Varying an Antibody Interface on a NIPSNAP Domain

A glutamate on one of the target's helices sits where the two chains of an antibody meet, touched by side chains from both. The target is a NIPSNAP domain-containing protein from Chloroflexota, possibly just one domain of it, and the binder is an antibody Fv. Every structure here is computed, and every verdict on binding comes from prediction, not measurement.

Target sequence: MDQMRSYTINKGMMDSWIKLFESGIKPAHEAVGMPVVATWVNADHNQFIWVRRFPDGADVPAKESEFRESEGFKSLGTQPGDHIAKMDVQNLEQGKLAA

Starting design: VH: EVQLQQSGPELVQPGASVKISCKTSGYTFTSQAVHWVKQSHGKSLEWIGGILARSDKTSYKQSFKDKATLTVDKSSSTAYMELNSLTSEDSAVYYCATIGLRYWGQGTLVTVSA VL: DILLTQSPAILSVSPGERVSFSCRASQSVIDELHWFQQRINGSPRLLIEYITNSASGIPSRFSGSGSGTDFTLTINSVESEDIADYYCQQDYGEGRTFGSGTKLEIK

Computed backbone of the complex, before any changes:
Amino acid sequence: MDQMRSYTINKGMMDSWIKLFESGIKPAHEAVGMPVVATWVNADHNQFIWVRRFPDGADVPAKESEFRESEGFKSLGTQPGDHIAKMDVQNLEQGKLAA
Amino acid sequence: EVQLQQSGPELVQPGASVKISCKTSGYTFTSQAVHWVKQSHGKSLEWIGGILARSDKTSYKQSFKDKATLTVDKSSSTAYMELNSLTSEDSAVYYCATIGLRYWGQGTLVTVSA
Amino acid sequence: DILLTQSPAILSVSPGERVSFSCRASQSVIDELHWFQQRINGSPRLLIEYITNSASGIPSRFSGSGSGTDFTLTINSVESEDIADYYCQQDYGEGRTFGSGTKLEIK
């Protein structure tokens, strides 16, 4: 199962956010087996859109809890929240594309 | 199914200690924290602290740092909370919870008699 | 500490009515706002996590909304089994805090 996350980033903070994401958020996800699959920034440069992957058969709430309680994530303190004005989260199932 | 089974009610004297158990099943114990929550009669819920079952790492609300001690036994998938130096203000129902606060035990009533 | 203020303390409604519970945080909790139900003599039960996401097995009449500091739990059509206390809870900052609760009465 993949989870798409769309963040509205506070004005002037996108470059700082990307640095935090690459140095902290992404490695913290990898440490608990929730790799970051893809990232995008929108044309207006105020939304960061990304996808993280849960292991096959994972209990998603349990895995989210494990991540949030992990040393890698907790070491970031309030830094992630300080950048984010708004979040939108969608859980995704694999699409079935026939044609 | 995730289940948390707590030890039974305790009637204790002021100044004593009590140790509450929380036996868990239905999930990977060492992947999660166990949290403890106090509820005094007719009052809201108050988070006491949590313990990471894998590492034994604890965190406590400041007001409970000298009151509560959290431990785990990995071999039995059981979490414990010890409350020391009990006063009437410690009389409450105490809950354990896990996978964040998604699953809760049935509560343990602690009554500190005068 | 992040203070969660719930209002009103008591809501009294008839079966079938729509009811809304208010929770205000003393500072932004981003999406780390959750709602619990506690029936008399029962343990807390997670209803809504991350503002809007229904927990497993929760009836569709429960929904959550809000952002930042202002959050709402809504029961679209109240049933008699919904008699309970309702709490908001945050875990954005250090530790976890609960609101003071809102008691739902029916009739």
């Amino acid at each position: 199962m993949d989870q798409m996350r769309s963040y509205t980033i506070n004005k002037g903070m996108m470059d700082s956010w990307i640095k935090l994401f690459e140095s902290g958020i992404k490695p913290a996800h990898e440490a608990v087996g929730m790799p970051v699959v893809a990232t995008w920034v929108n044309a207006d440069h105020n939304q960061f859109i990304w996808v993280r992957r849960f292991p096959d058969g994972a209990d998603v709430p349990a895995k989210e809890s494990e991540f949030r309680e992990s040393e890698g994530f907790k070491s970031l303190g309030t830094q992630p929240g300080d950048h984010i004005a708004k979040m939108d989260v969608q859980n995704l199932e694999q699409g079935k594309l026939a044609a | 199914e995730v289940q948390l089974q707590q030890s039974g009610p305790e009637l204790v004297q002021p100044g004593a200690s009590v140790k509450i158990s929380c036996k868990t099943s239905g999930y990977t114990f060492t992947s999660q924290a166990v949290h403890w929550v106090k509820q005094s009669h007719g009052k809201s819920l108050e988070w006491i602290g949590g313990i990471l079952a894998r590492s034994d790492k604890t965190s406590y609300k400041q007001s409970f740092k000298d009151k509560a001690t959290l431990t785990v036994d990995k071999s039995s998938s059981t979490a414990y909370m010890e409350l020391n130096s009990l006063t009437s203000e410690d009389s409450a129902v105490y809950y354990c919870a896990t996978i964040g606060l998604r699953y809760w035990g049935q509560g343990t009533l602690v009554t500190v008699s005068a | 500490d992040i203070l969660l203020t719930q209002s009103p303390a008591i809501l009294s409604v008839s079966p079938g009515e729509r009811v809304s519970f208010s929770c205000r945080a003393s500072q932004s909790v981003i999406d780390e706002l959750h709602w619990f139900q506690q029936r008399i003599n029962g343990s807390p039960r997670l209803l809504i996590e991350y503002i809007t996401n229904s927990a497993s097995g929760i009836p569709s009449r429960f929904s959550g909304s809000g952002s930042g500091t202002d959050f709402t739990l809504t029961i679209n059509s109240v049933e008699s089994e919904d008699i309970a206390d309702y709490y908001c809870q945050q875990d954005y900052g250090e530790g976890r805090t609960f609101g003071s609760g809102t008691k739902l009465e029916i009739k």

Residues are numbered sequentially along each chain, and those without a chain label belong to the target. The glutamate is E69. It accepts a hydrogen bond from heavy-chain H35, forms a salt bridge with light-chain R96, and lies against heavy-chain A33 and L52. The heavy chain also covers P61, A62 and S65, while the light chain reaches R68, T78, G81 and M87. Each variant is made from, and compared with, the best design so far, called the template.

With Y to E at light-chain position 50 in place, the binder is predicted to bind about as well as before. The tyrosine, in CDR-L2, only grazes R68, whereas the glutamate forms a salt bridge with it. Light-chain E32 already pairs with that arginine, so a second acid may add little. The template stays.

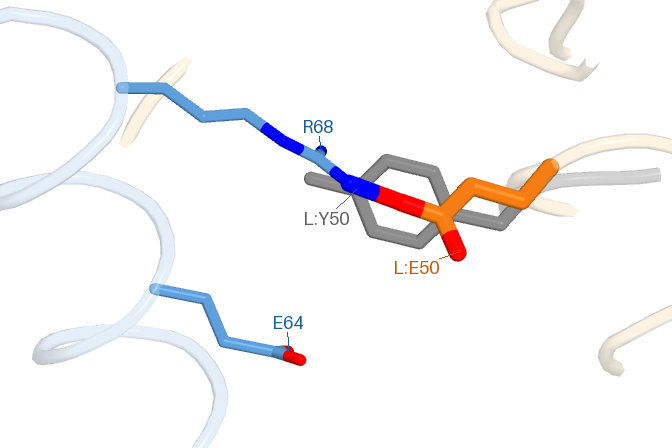
Y to E at light-chain position 50 near E64 and R68, with the old side chain gray, the new one orange and target residues blue. Throughout, dashed lines are the polar contacts of just the one model drawn; some don't hold up in repeat predictions, and the text doesn't count them.

The variant with K to R at heavy-chain position 57 and R to L at light-chain position 96 is expected to bind worse. In the template, the CDR-H2 lysine brushes E71 and the CDR-L3 arginine pairs with E69. The variant cannot be placed reliably, so its contacts are unknown. Leucine cannot form a salt bridge, which makes it the likelier cause, though neither mutation is tested alone. Both are discarded.

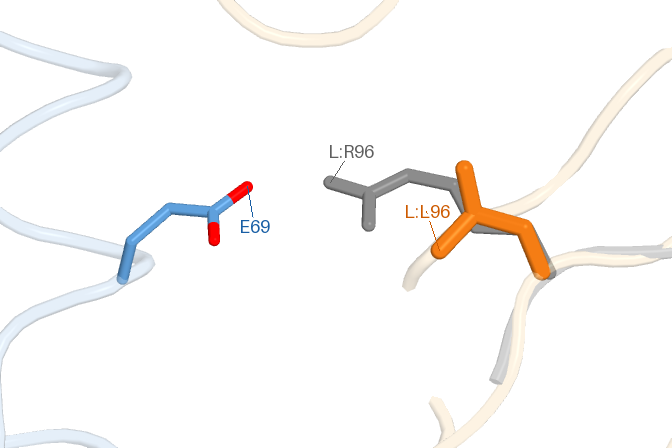
R to L at light-chain position 96 beside E69, with the variant laid onto the earlier design's pose.

Carrying Q to R at heavy-chain position 32, the binder is predicted to attach far less firmly. This CDR-H1 glutamine hydrogen-bonds to S65 and the backbone of A62, and with arginine no dependable complex emerges. Although acidic residues lie nearby, the longer side chain probably cannot fit where glutamine makes its bonds. Glutamine stays.

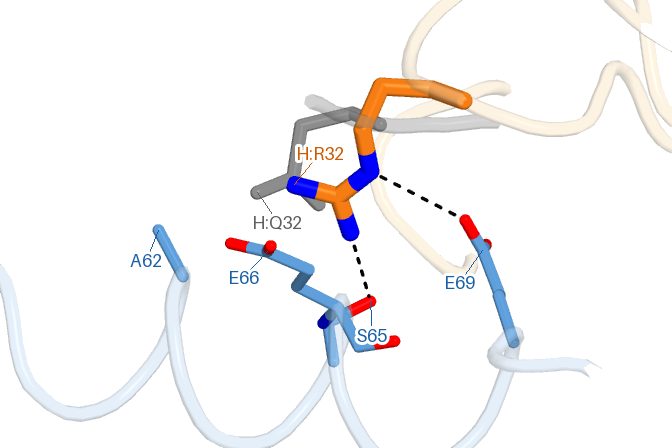
Q to R at heavy-chain position 32, with A62, S65, E66 and E69.

With I to L at heavy-chain position 99 and R to Y at light-chain position 96 introduced, predicted affinity falls sharply. The CDR-H3 isoleucine rests against A62, and the arginine supplies the charge opposite E69. The variant's docking is too uncertain to read. Both replacements of light-chain R96 remove its charge and accompany a loss, which suggests that the salt bridge matters, although the altered branching at heavy-chain position 99 may contribute. The template is unchanged.

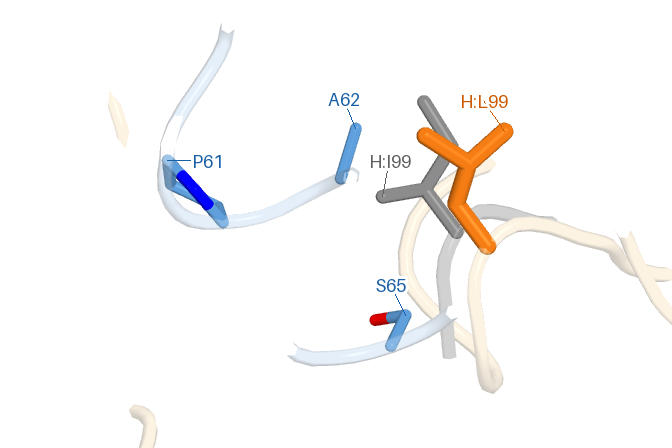
I to L at heavy-chain position 99, with P61, A62 and S65.

With H to W at heavy-chain position 35 and Y to T at light-chain position 92 in place, the model indicates much weaker binding. The CDR-H1 histidine bonds to E69, and the CDR-L3 tyrosine lies across T78 and G81. No trustworthy arrangement is found for the variant. Tryptophan may crowd the glutamate, and threonine may be too small to cover the surface that glycine leaves open. Neither is kept.

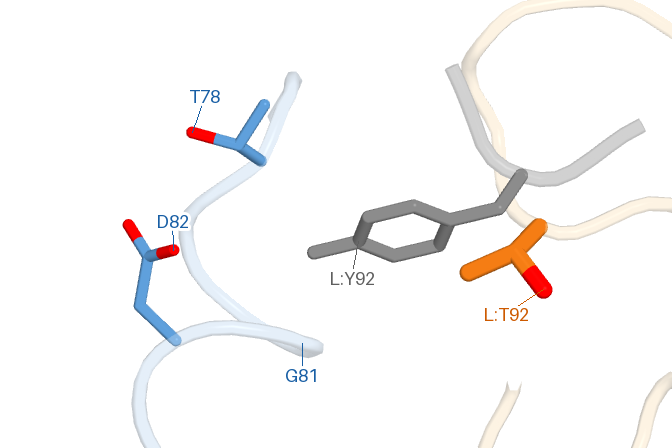
Y to T at light-chain position 92, with T78, G81 and D82.

The variant with L to V at heavy-chain position 52 is expected to bind better. Leucine in this CDR-H2 position presses against E69, while valine only skims E69 and K74. Lighter contact does not by itself explain a gain, but the shorter side chain may leave the glutamate more room among its polar partners. This variant becomes the template.

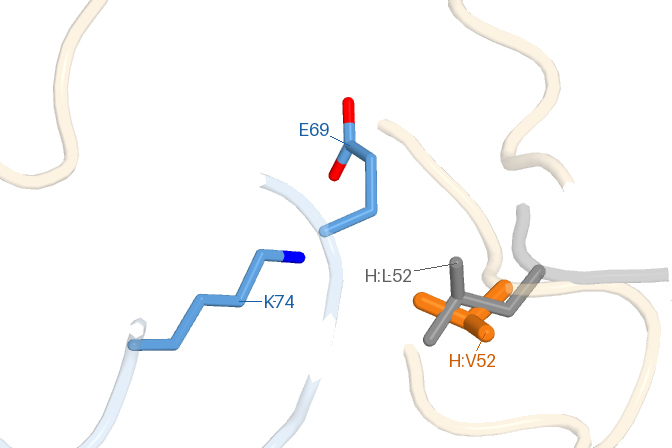
L to V at heavy-chain position 52, with E69 and K74.

Carrying V to L at heavy-chain position 52 and E to G at light-chain position 32, the binder is predicted to attach less firmly. The restored leucine makes no lasting contact, and glycine in CDR-L1 gives up the salt bridge to R68. Light-chain Y92 also loses hydrogen bonds that it makes in the template to the side chain and backbone of D82. Leucine is already the less favored residue, so the cost of removing the glutamate is unclear. Both mutations are dropped.

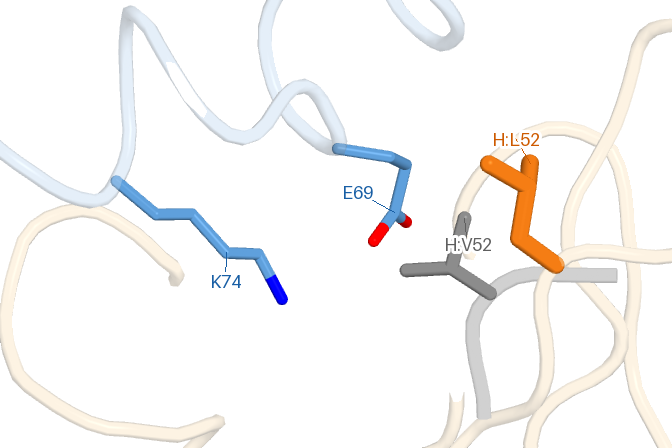
V to L at heavy-chain position 52, with E69 and K74.

With S to K at heavy-chain position 31 and E to N at light-chain position 94 introduced, predicted affinity rises. The CDR-H1 lysine lies against E66, as serine did, though it comes near the like charge of K63. In CDR-L3, the glutamate has no consistent partner, while asparagine lightly meets K74 and G77. Both mutations make the binder more positive, which may suit a site rich in acids, but their contributions cannot be separated. Both enter the template.

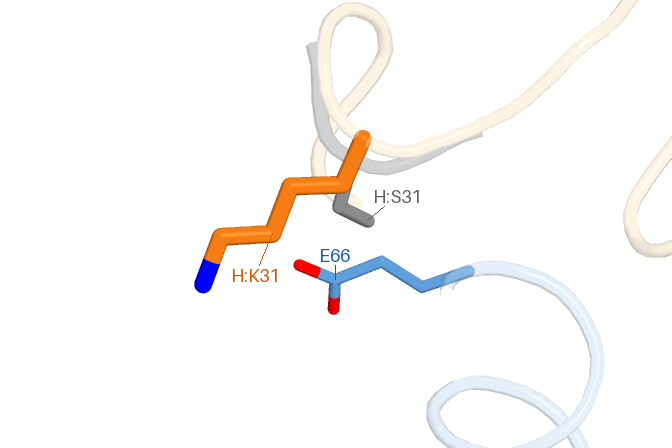
S to K at heavy-chain position 31, next to E66.

With S to T at heavy-chain position 59 and R to Q at heavy-chain position 102 in place, binding is predicted to be far worse. Neither serine nor threonine engages the target from this CDR-H2 position. The CDR-H3 arginine rests on P61, but glutamine loses that contact and the binder shifts. The long arginine may steady this edge of the interface, although an indirect effect of threonine remains possible. The template stands.

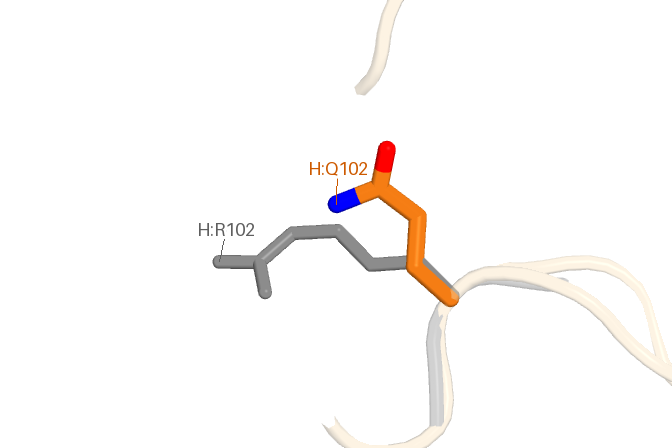
R to Q at heavy-chain position 102, with the old binder laid onto the new pose and no target residue close enough to draw.

The variant with A to Y at heavy-chain position 33 and G to S at light-chain position 93 is expected to bind worse. The CDR-H1 tyrosine keeps alanine's contact with E69 and adds a hydrogen bond to K74, while the CDR-L3 serine loses glycine's faint contact with G77 and T78. Elsewhere, heavy-chain Q32 and I99 lose their hold on S65, and light-chain Y92 loses its bond to the D82 backbone. The added bulk plausibly disturbs more than the new bond repays. Neither mutation is retained.

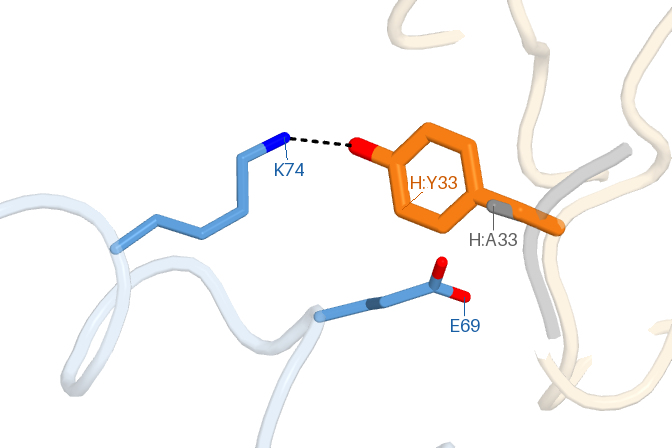
A to Y at heavy-chain position 33, with E69 and K74.

Carrying T to S at light-chain position 52, the binder is predicted to attach about as firmly. Neither residue makes sustained contact from this part of CDR-L2, so a missing methyl group presumably matters little. Threonine stays.

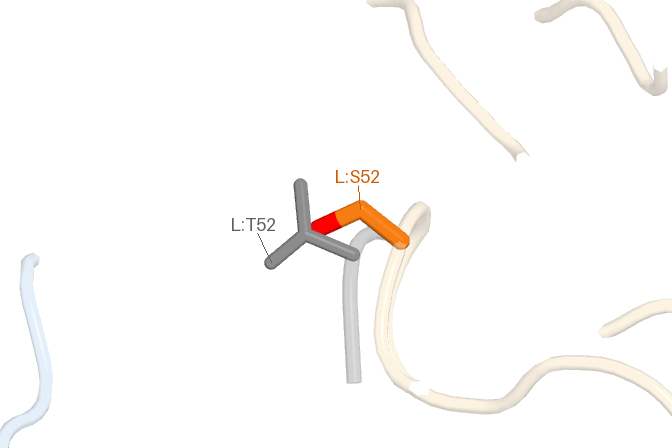
T to S at light-chain position 52, with no target residue close enough to draw.

With A to R at heavy-chain position 33 and I to Y at heavy-chain position 99 introduced, predicted affinity drops steeply. Arginine adds a salt bridge to E69 and a hydrogen bond to its backbone, and tyrosine touches A62 and S65 as isoleucine does. However, the binder moves, so that the backbone of light-chain G93 bonds to K74 and light-chain R96 approaches that same positive charge. Two enlarged side chains may force a poorer overall fit despite attractive local contacts. The variant is set aside.

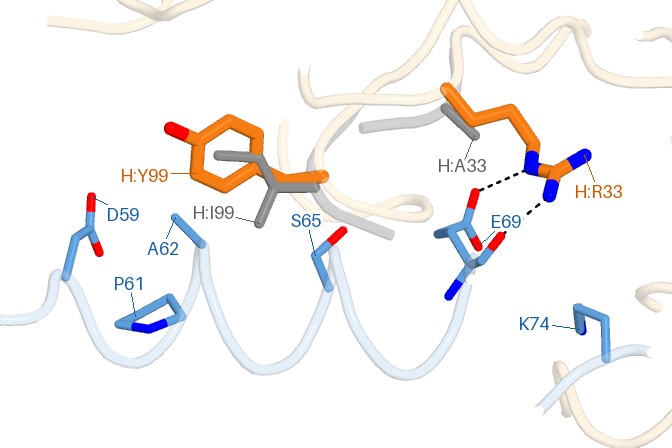
I to Y at heavy-chain position 99 and A to R at heavy-chain position 33, with D59, P61, A62, S65, E69 and K74.

With K to F at heavy-chain position 31 and Y to W at light-chain position 50 in place, modelled binding is about the same. Phenylalanine still lies against E66 and removes the like-charge encounter with K63. Tryptophan only grazes R68, to which the tyrosine hydrogen-bonds in the current template. The effects may cancel, or both positions may be tolerant. The template remains.

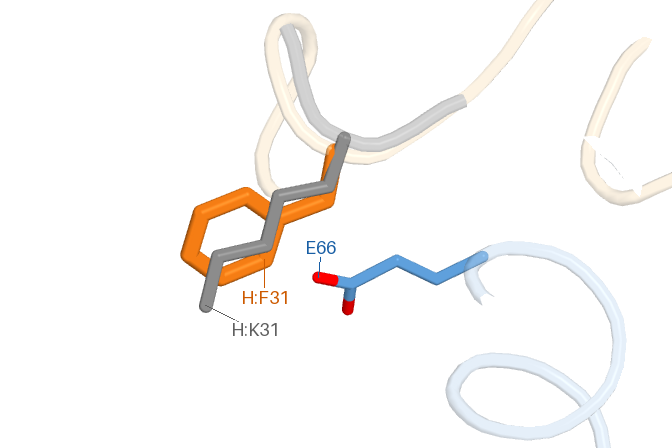
K to F at heavy-chain position 31, next to E66.

The variant with G to S at heavy-chain position 100 and D to S at light-chain position 91 is expected to bind better. The CDR-H3 serine keeps glycine's backbone hydrogen bond to S65 and adds another through its hydroxyl. In CDR-L3, aspartate has only marginal contact with R68, whereas the serine's backbone bonds to it. Small polar residues seem to add bonds here without crowding, though either could account for the gain. Both join the template.

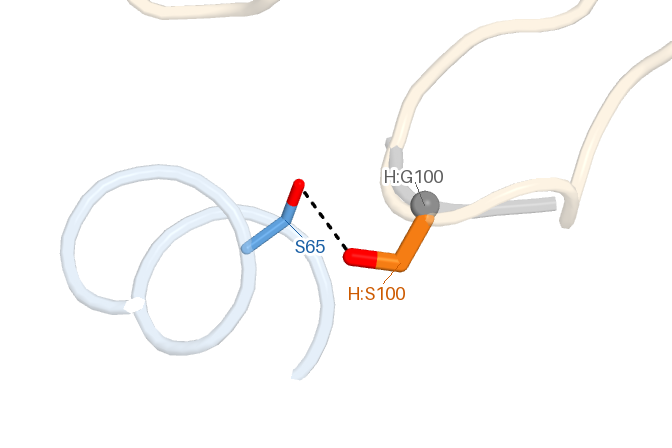
G to S at heavy-chain position 100, beside S65.

Carrying A to N at heavy-chain position 33 and H to N at heavy-chain position 35, the binder is predicted to attach far less firmly. The first asparagine still lies against E69, but the second, apparently too short, loses histidine's hydrogen bond to it. Light-chain Y92 also loses a bond to the G81 backbone. The loss may reflect either change around the glutamate, and both are discarded.

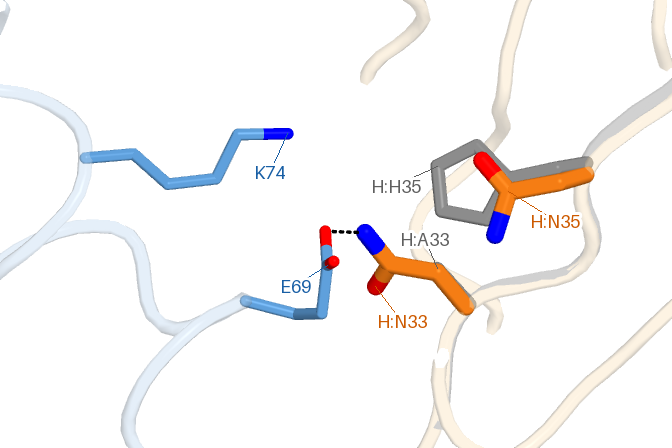
A to N at heavy-chain position 33 and H to N at heavy-chain position 35, with E69 and K74.

The best design overall carries heavy-chain K31, V52 and S100 and light-chain S91 and N94. It is predicted to bind far better than the starting design, and its interface is modelled with confidence.

Final design: VH: EVQLQQSGPELVQPGASVKISCKTSGYTFTKQAVHWVKQSHGKSLEWIGGIVARSDKTSYKQSFKDKATLTVDKSSSTAYMELNSLTSEDSAVYYCATISLRYWGQGTLVTVSA VL: DILLTQSPAILSVSPGERVSFSCRASQSVIDELHWFQQRINGSPRLLIEYITNSASGIPSRFSGSGSGTDFTLTINSVESEDIADYYCQQSYGNGRTFGSGTKLEIK

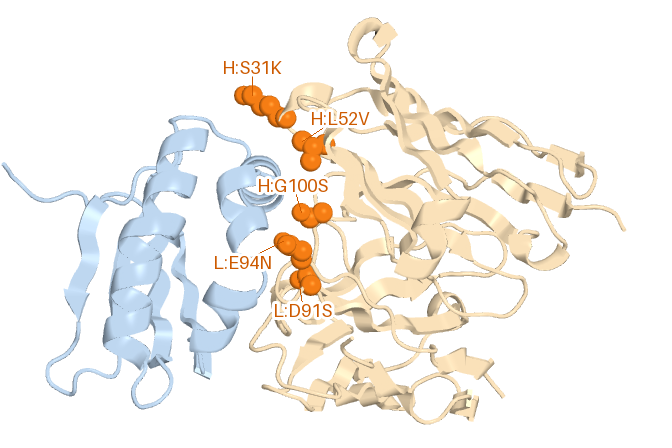
The whole final complex, with the target pale blue, the binder pale orange and the side chains that differ from the start as orange spheres.

The predictions favor a binder that meets E69 with a hydrogen bond from heavy-chain H35 and a positive charge from light-chain R96, flanked by small side chains at heavy-chain positions 33 and 52. Along the same helix, they favor heavy-chain Q32 and S100 as compact polar partners for S65, with heavy-chain I99 against A62 and R102 against P61. In the light chain, the preferred design meets R68 with the acid E32 and the backbone of S91, spreads the ring of Y92 over T78 and G81 while bonding to D82, and sets the neutral N94 against K74. Light-chain I30 and D31 cover M87. Of these preferences, only those at heavy-chain positions 32 and 52 rest on single mutations.

Heavy-chain position 31 and light-chain positions 50 and 52 appear tolerant. The predictions argue against removing either polar partner of E69, and against bulkier side chains at heavy-chain positions 32 and 33, even when the larger residue offers a new hydrogen bond or salt bridge.